The target is 30S ribosomal protein S24e from Bacteroidota.

Target sequence: MKKESKILTLHPEGKKGVNISLTRYEQIKKFIIDTVRTKKEISFGALADLAVSKLTGKFDGKVTWYIVTVKLDLEARRMIERIPGTSPHQLRIPAKKPTDPKK

Starting antibody Fv, with heavy and light chains each numbered sequentially: VH: DVKLQESGGGLVQPGGSLKLSCAASGFFIKLFELSWVRQTPEKRLEWVAYISFSPSDIYYPDTVKGRFTISRDNAKNTLYLQMNSLKEDTAMYYCARFTLITSGETSGHVWGAGTTVTVSS VL: DIQMTQSPSSLSASLGGKVTITCKASQDIFDFQAWYQHKPGKGPRLLIHYQSDLKPGIPSRFSGSGSGRDYSFSISNLEPEDIATYYCLQVVFDSTFGGGTKLEIK

Every structure and every change in binding below is a prediction, not a measurement.

The first candidate carries light V91W, putting a bulky aromatic in CDR-L3. The starting design has no reliable placement on the target, so light Val91 has no known partners. The binder with V91W should bind less avidly than the start, which remains the running best. The mutant cannot be placed either, leaving no contacts to explain the drop.

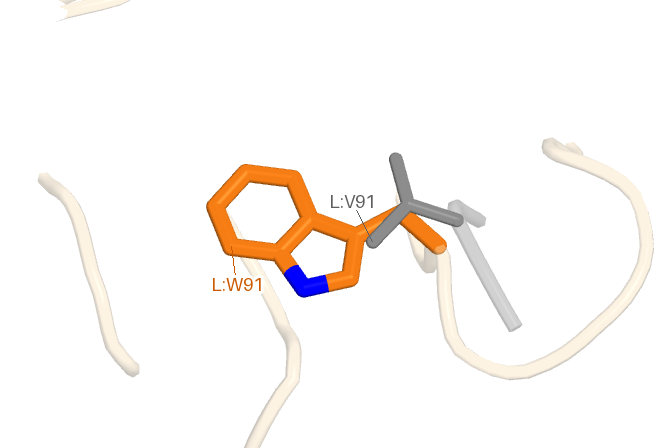
Light V91W, with the old side chain gray and the new one orange; target residues, blue in other close-ups, are too distant to appear. Each close-up shows one of several predicted models, with close polar atoms joined by dashes; a bond that most other predictions lack is treated as absent in the text.

The next candidate combines heavy T99F and S103Y with light F32Y and V92R, again at positions with no established contacts. It would seem that these mutations leave affinity lower. The binding mode stays uncertain, and none of the four can be singled out.

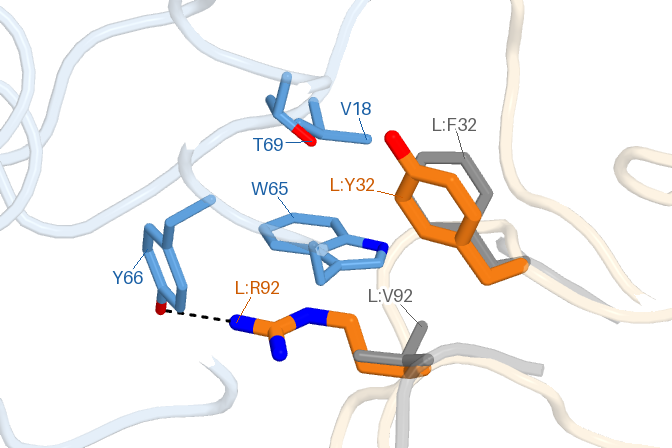
Light V92R and F32Y near target Val18, Trp65, Tyr66 and Thr69, with the old binder overlaid on the new pose.

Light F32M replaces a CDR-L1 ring, whose partners are unknown, with a flexible hydrophobic chain. If it is introduced, binding is predicted to improve, and this becomes the running best. The antibody now settles into a defined position, with light Met32 against target Phe44, Ala48 and Thr64. Methionine can probably bend to fit this helical surface in a way the rigid ring cannot.

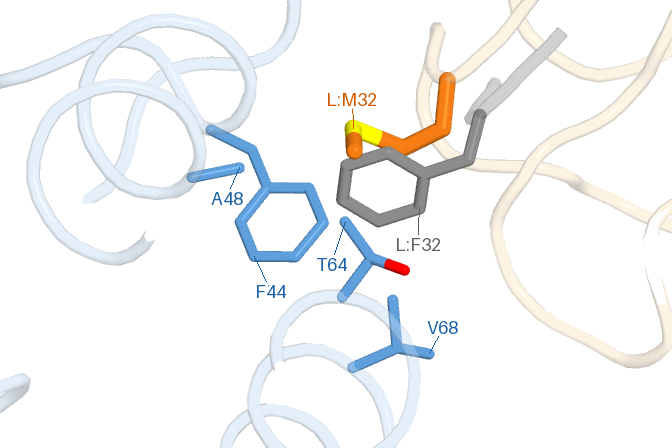
Light F32M with target Phe44, Ala48, Thr64 and Val68.

Heavy E33W and S103T then arrive with light D31S and V92F. In the running best, heavy Glu33 grazes target Gly61 and Lys62, heavy Ser103 brushes target Asp49, and light Asp31 just reaches target Pro88 and His89. Light Val92 rests against target Val68. The combined change is predicted to hurt binding badly. The complex loses its defined arrangement, perhaps because the new aromatics crowd the interface, though their effects cannot be separated from the rest.

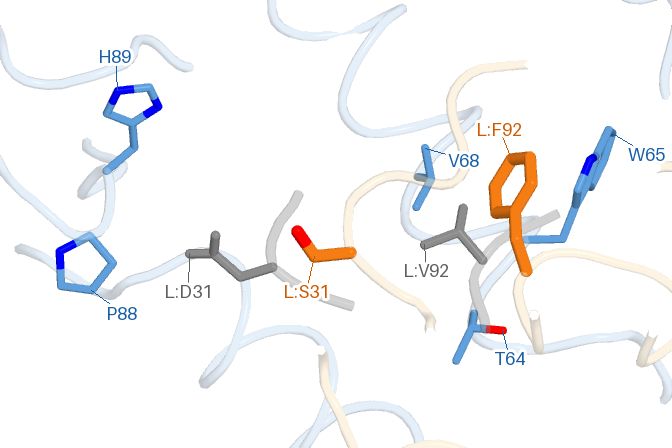
Light V92F and D31S with target Thr64, Trp65, Val68, Pro88 and His89.

Heavy T106E adds a negative charge in CDR-H3, where the threonine makes no lasting contact with the target. The mutant should bind much as the running best does, and it is not kept. The glutamate also finds no partner. Elsewhere, hydrogen bonds form between the heavy Phe53 backbone and target Asp60, and between heavy Asp57 and target Tyr66, without evident benefit.

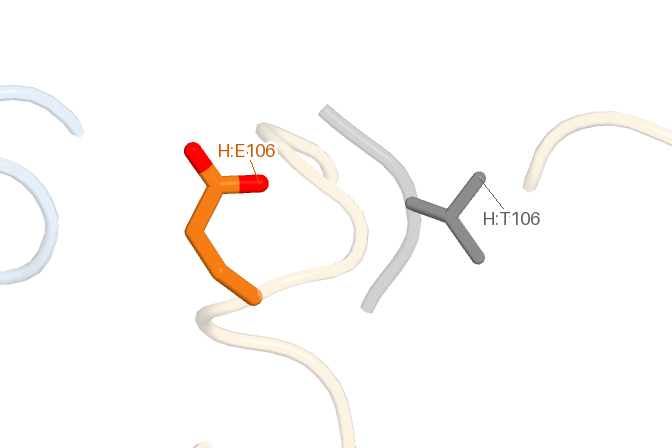
Heavy T106E, with the old binder overlaid on the new pose and no target residue in range.

Light Y50R exchanges a CDR-L2 tyrosine lying against target Asp49 for arginine. When it is applied, binding should persist about unchanged, so the tyrosine stays. Light Arg50 touches target Gly45 and Asp49, while heavy Phe53 and Asp57 pick up target Lys58 and Gly61, respectively. No salt bridge to target Asp49 appears, which may be why the opposite charge earns nothing.

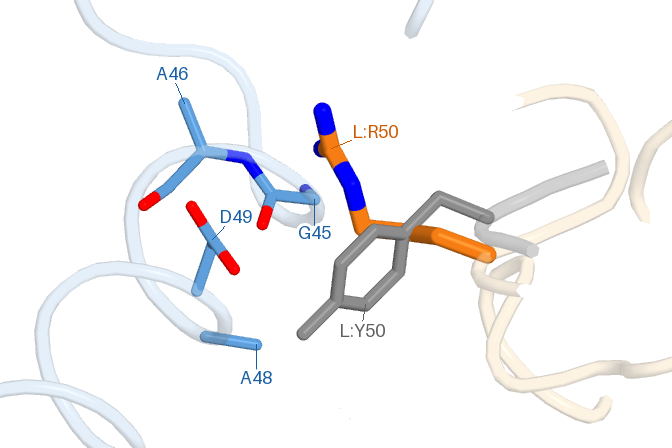
Light Y50R with target Gly45, Ala46, Ala48 and Asp49.

Heavy L100F enlarges a CDR-H3 leucine that sits on target Val52 and Thr64. The binder with L100F should bind about as avidly as the running best, and is set aside. The ring only skims target Asp49 and Val52. New packing of heavy Asp57 on target Gly61, and of light Tyr50 on target Ala48, may offset that looser fit.

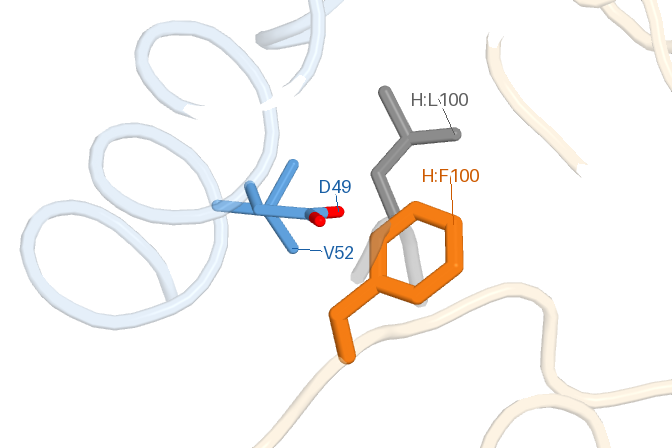
Heavy L100F near target Asp49 and Val52, with the old binder overlaid on the new pose.

Light F30T shrinks a CDR-L1 residue that contacts target Phe44, Val68 and Leu72. It would seem that F30T leaves affinity roughly where it was, and the phenylalanine is retained. Threonine still reaches target Phe44 and Leu72. Its neighbor, light Asp31, gains packing against target Pro88 and His89 and a hydrogen bond to the latter, plausibly making up for the lost hydrophobic surface.

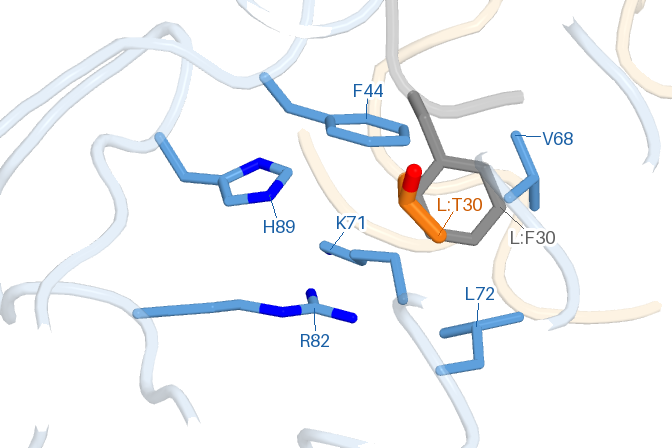
Light F30T with target Phe44, Val68, Lys71, Leu72, Arg82 and His89.

Heavy S52E alters a CDR-H2 serine that hydrogen-bonds to target Asp60. If it is introduced, binding is expected to weaken sharply. The antibody can no longer be placed reliably. A likely reason is that glutamate fits poorly where the small hydroxyl sat, and brings a negative charge up to another one.

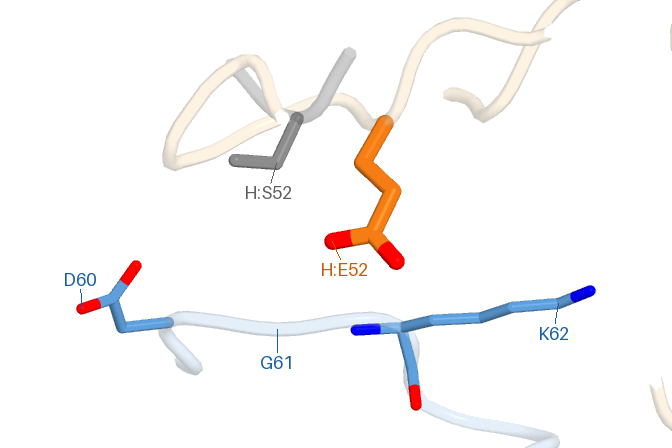
Heavy S52E with target Asp60, Gly61 and Lys62.

Another candidate joins heavy F53D to light I29V, V91Y and V92L. Heavy Phe53 lies along target Gly57, Phe59 and Asp60. Light Ile29 has no regular partner, light Val91 grazes target Thr64, and light Val92 meets target Val68. This change is predicted to hurt binding severely, and no clear binding mode survives. Repulsion near target Asp60 and crowding in CDR-L3 are both possible causes.

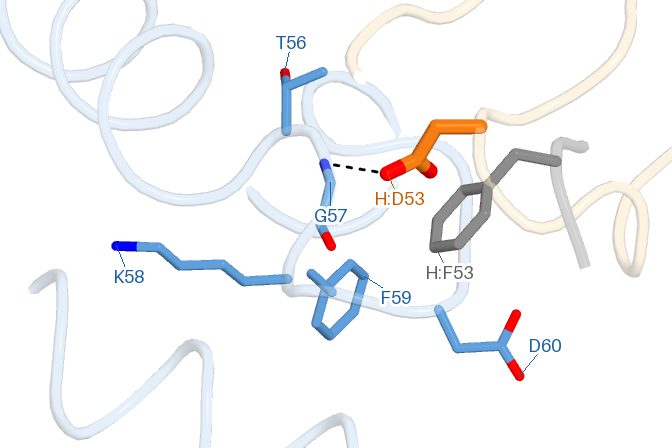
Heavy F53D with target Thr56, Gly57, Lys58, Phe59 and Asp60.

Heavy S52A returns to the serine bonded to target Asp60, this time removing its hydroxyl. The mutant should bind less avidly than the running best. Its placement is uncertain too, though the penalty is smaller than with glutamate. Neither replacement side chain can donate the hydrogen bond, and alanine presumably costs less because it adds no charge or bulk.

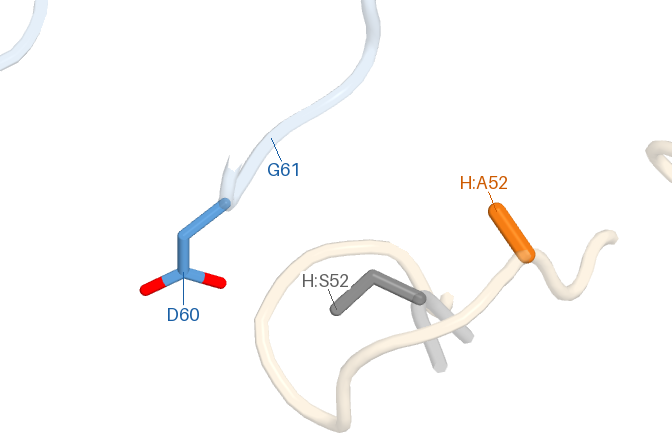
Heavy S52A with target Asp60 and Gly61.

Light F93A removes a CDR-L3 ring that leans on target Trp65. When it is applied, binding should strengthen, making this the running best. Light Ala93 forms a backbone hydrogen bond to target Lys62, and the backbones of heavy Leu31 and target Gly57 also pair, while heavy Leu100 loses touch with target Thr64. The ring may have been holding the loops away from a better seating.

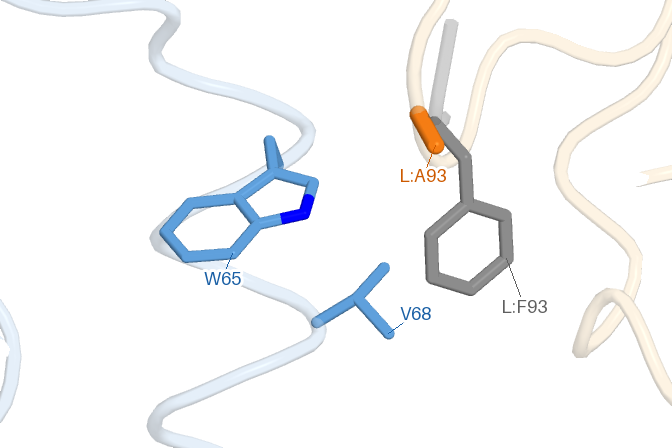
Light F93A with target Trp65 and Val68.

Heavy G108A adds a methyl group at a CDR-H3 position with no sustained target contact. The binder with G108A should bind less avidly than the running best. Alanine does not engage the target either, so contacts offer no explanation. The loop may need a backbone shape that glycine adopts more easily.

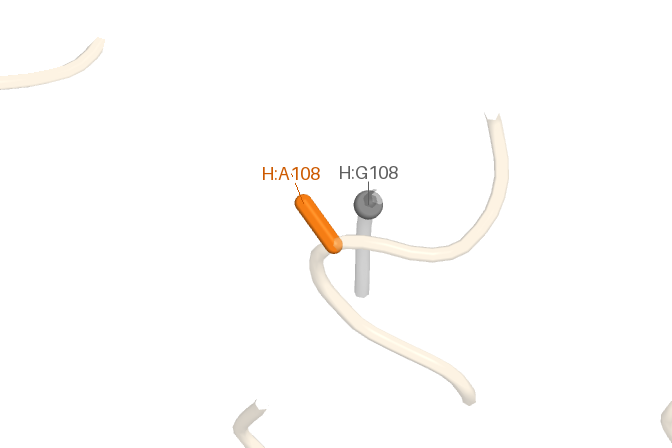
Heavy G108A, with no target residue near enough to show.

Heavy F53S, G104R and T106E are next tried together with light S95D. Heavy Phe53 covers target Gly57 through Asp60, heavy Gly104 and Thr106 have no stable partners, and light Ser95 only brushes target Lys62. It would seem that the set leaves affinity higher, and all four mutations enter the running best.

Light Asp95 now forms a salt bridge with target Lys62, and heavy Arg104 lies against target Asp49. Heavy Ser53 and Glu106 make no consistent contact. Heavy Thr99 gains packing on target Lys62, as does heavy Ser103 on target Val52 and Ser53, while hydrogen bonds from heavy Ser56 to target Asp60 and light Gln51 to target Ser87 disappear. Better charge matching is a plausible explanation, but the credit belongs to the group.

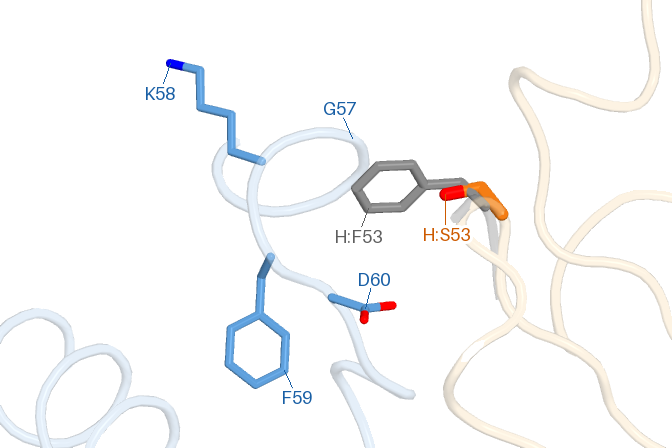
Heavy F53S with target Gly57, Lys58, Phe59 and Asp60.

Light V92L, now on its own, lengthens the side chain touching target Val68. If it is introduced, binding is predicted to weaken greatly. The complex becomes ill-defined, suggesting a snug site that suits valine's compact shape. That fits the earlier losses with arginine, phenylalanine and leucine here, although those came with other mutations.

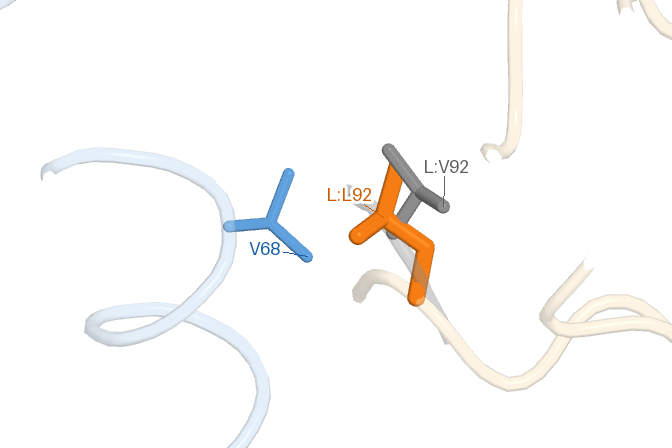
Light V92L with target Val68.

Light D95G removes the side chain that pairs with target Lys62. The change is expected to hurt binding markedly. With it, the antibody has no dependable position on the target. This points to the salt bridge as an anchor, though glycine could also loosen CDR-L3.

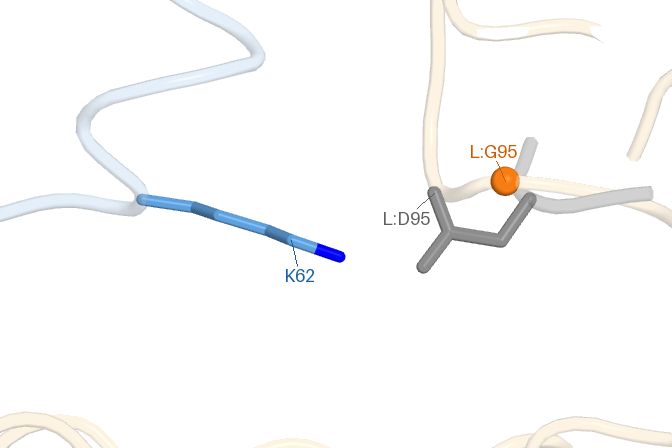
Light D95G with target Lys62.

Heavy F98D puts a small acid in place of a CDR-H3 phenylalanine that has no persistent target contact. The mutant should bind more avidly than the running best, and takes its place. Heavy Asp98 also stays off the target, so the effect is probably indirect, perhaps through loop shape.

Heavy Ser53 gains a hydrogen bond to the target Gly57 backbone, and heavy Thr102 gains one to target Asp49. Against that, heavy Asp57 approaches the like-charged target Asp60, and heavy Thr99 and Ser103 lose their packing on target Lys62 and Val52, respectively. The bond from heavy Ser52 to target Asp60 also goes, so it appears dispensable in this arrangement.

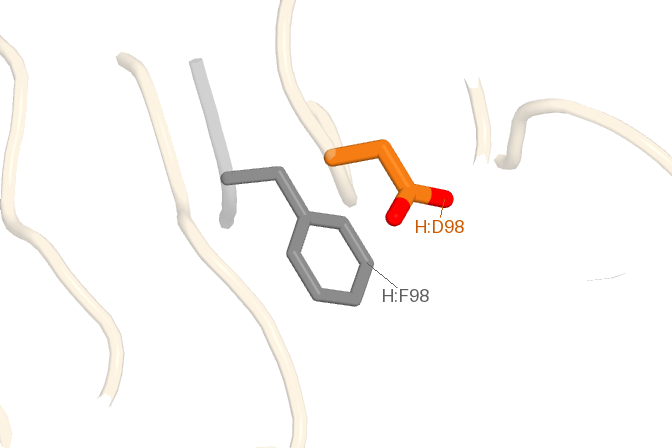
Heavy F98D, with no target residue close enough to appear.

This candidate is the best overall, with a confidently modelled interface and far better predicted binding than the start. It carries heavy F53S, F98D, G104R and T106E, and light F32M, F93A and S95D.

Final sequence: VH: DVKLQESGGGLVQPGGSLKLSCAASGFFIKLFELSWVRQTPEKRLEWVAYISSSPSDIYYPDTVKGRFTISRDNAKNTLYLQMNSLKEDTAMYYCARDTLITSREESGHVWGAGTTVTVSS VL: DIQMTQSPSSLSASLGGKVTITCKASQDIFDMQAWYQHKPGKGPRLLIHYQSDLKPGIPSRFSGSGSGRDYSFSISNLEPEDIATYYCLQVVADDTFGGGTKLEIK

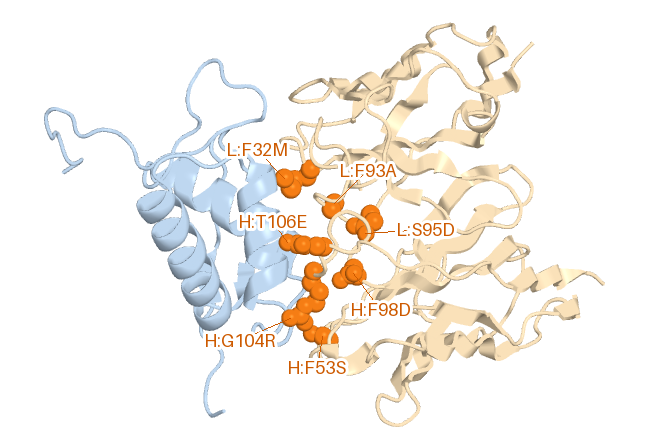
The final complex, with the target pale blue, the binder pale orange and side chains that differ from the start as orange spheres.

Against this target, the predictions favor well-fitted hydrophobic side chains on the helical surface. Flexible light Met32 covers target Phe44, Ala48 and Val68, flanked by light Phe30 on target Phe44, Leu72 and His89, and light Tyr50 on target Gly45, Ala48 and Asp49. These flanking positions are more forgiving, accepting threonine and arginine, respectively.

Around target Lys62, they favor an acid at light 95, with heavy Tyr50 and Tyr59 packed against the same lysine. Heavy Asp57 adds a salt bridge to target Arg24. Polar side chains supply the surrounding hydrogen bonds: heavy Glu33, Ser53, Ser56 and Thr102 reach target Thr56, Gly57, Asp60 and Asp49 in turn, and light Asp31 and Gln51 reach target His89 and Ser87.

The predictions also prefer alanine at light 93 and aspartate at heavy 98 to phenylalanine. They argue against enlarging light Val91, light Val92 or heavy Gly108, stripping the acid from light 95, or replacing heavy Ser52, especially with a negative charge beside target Asp60.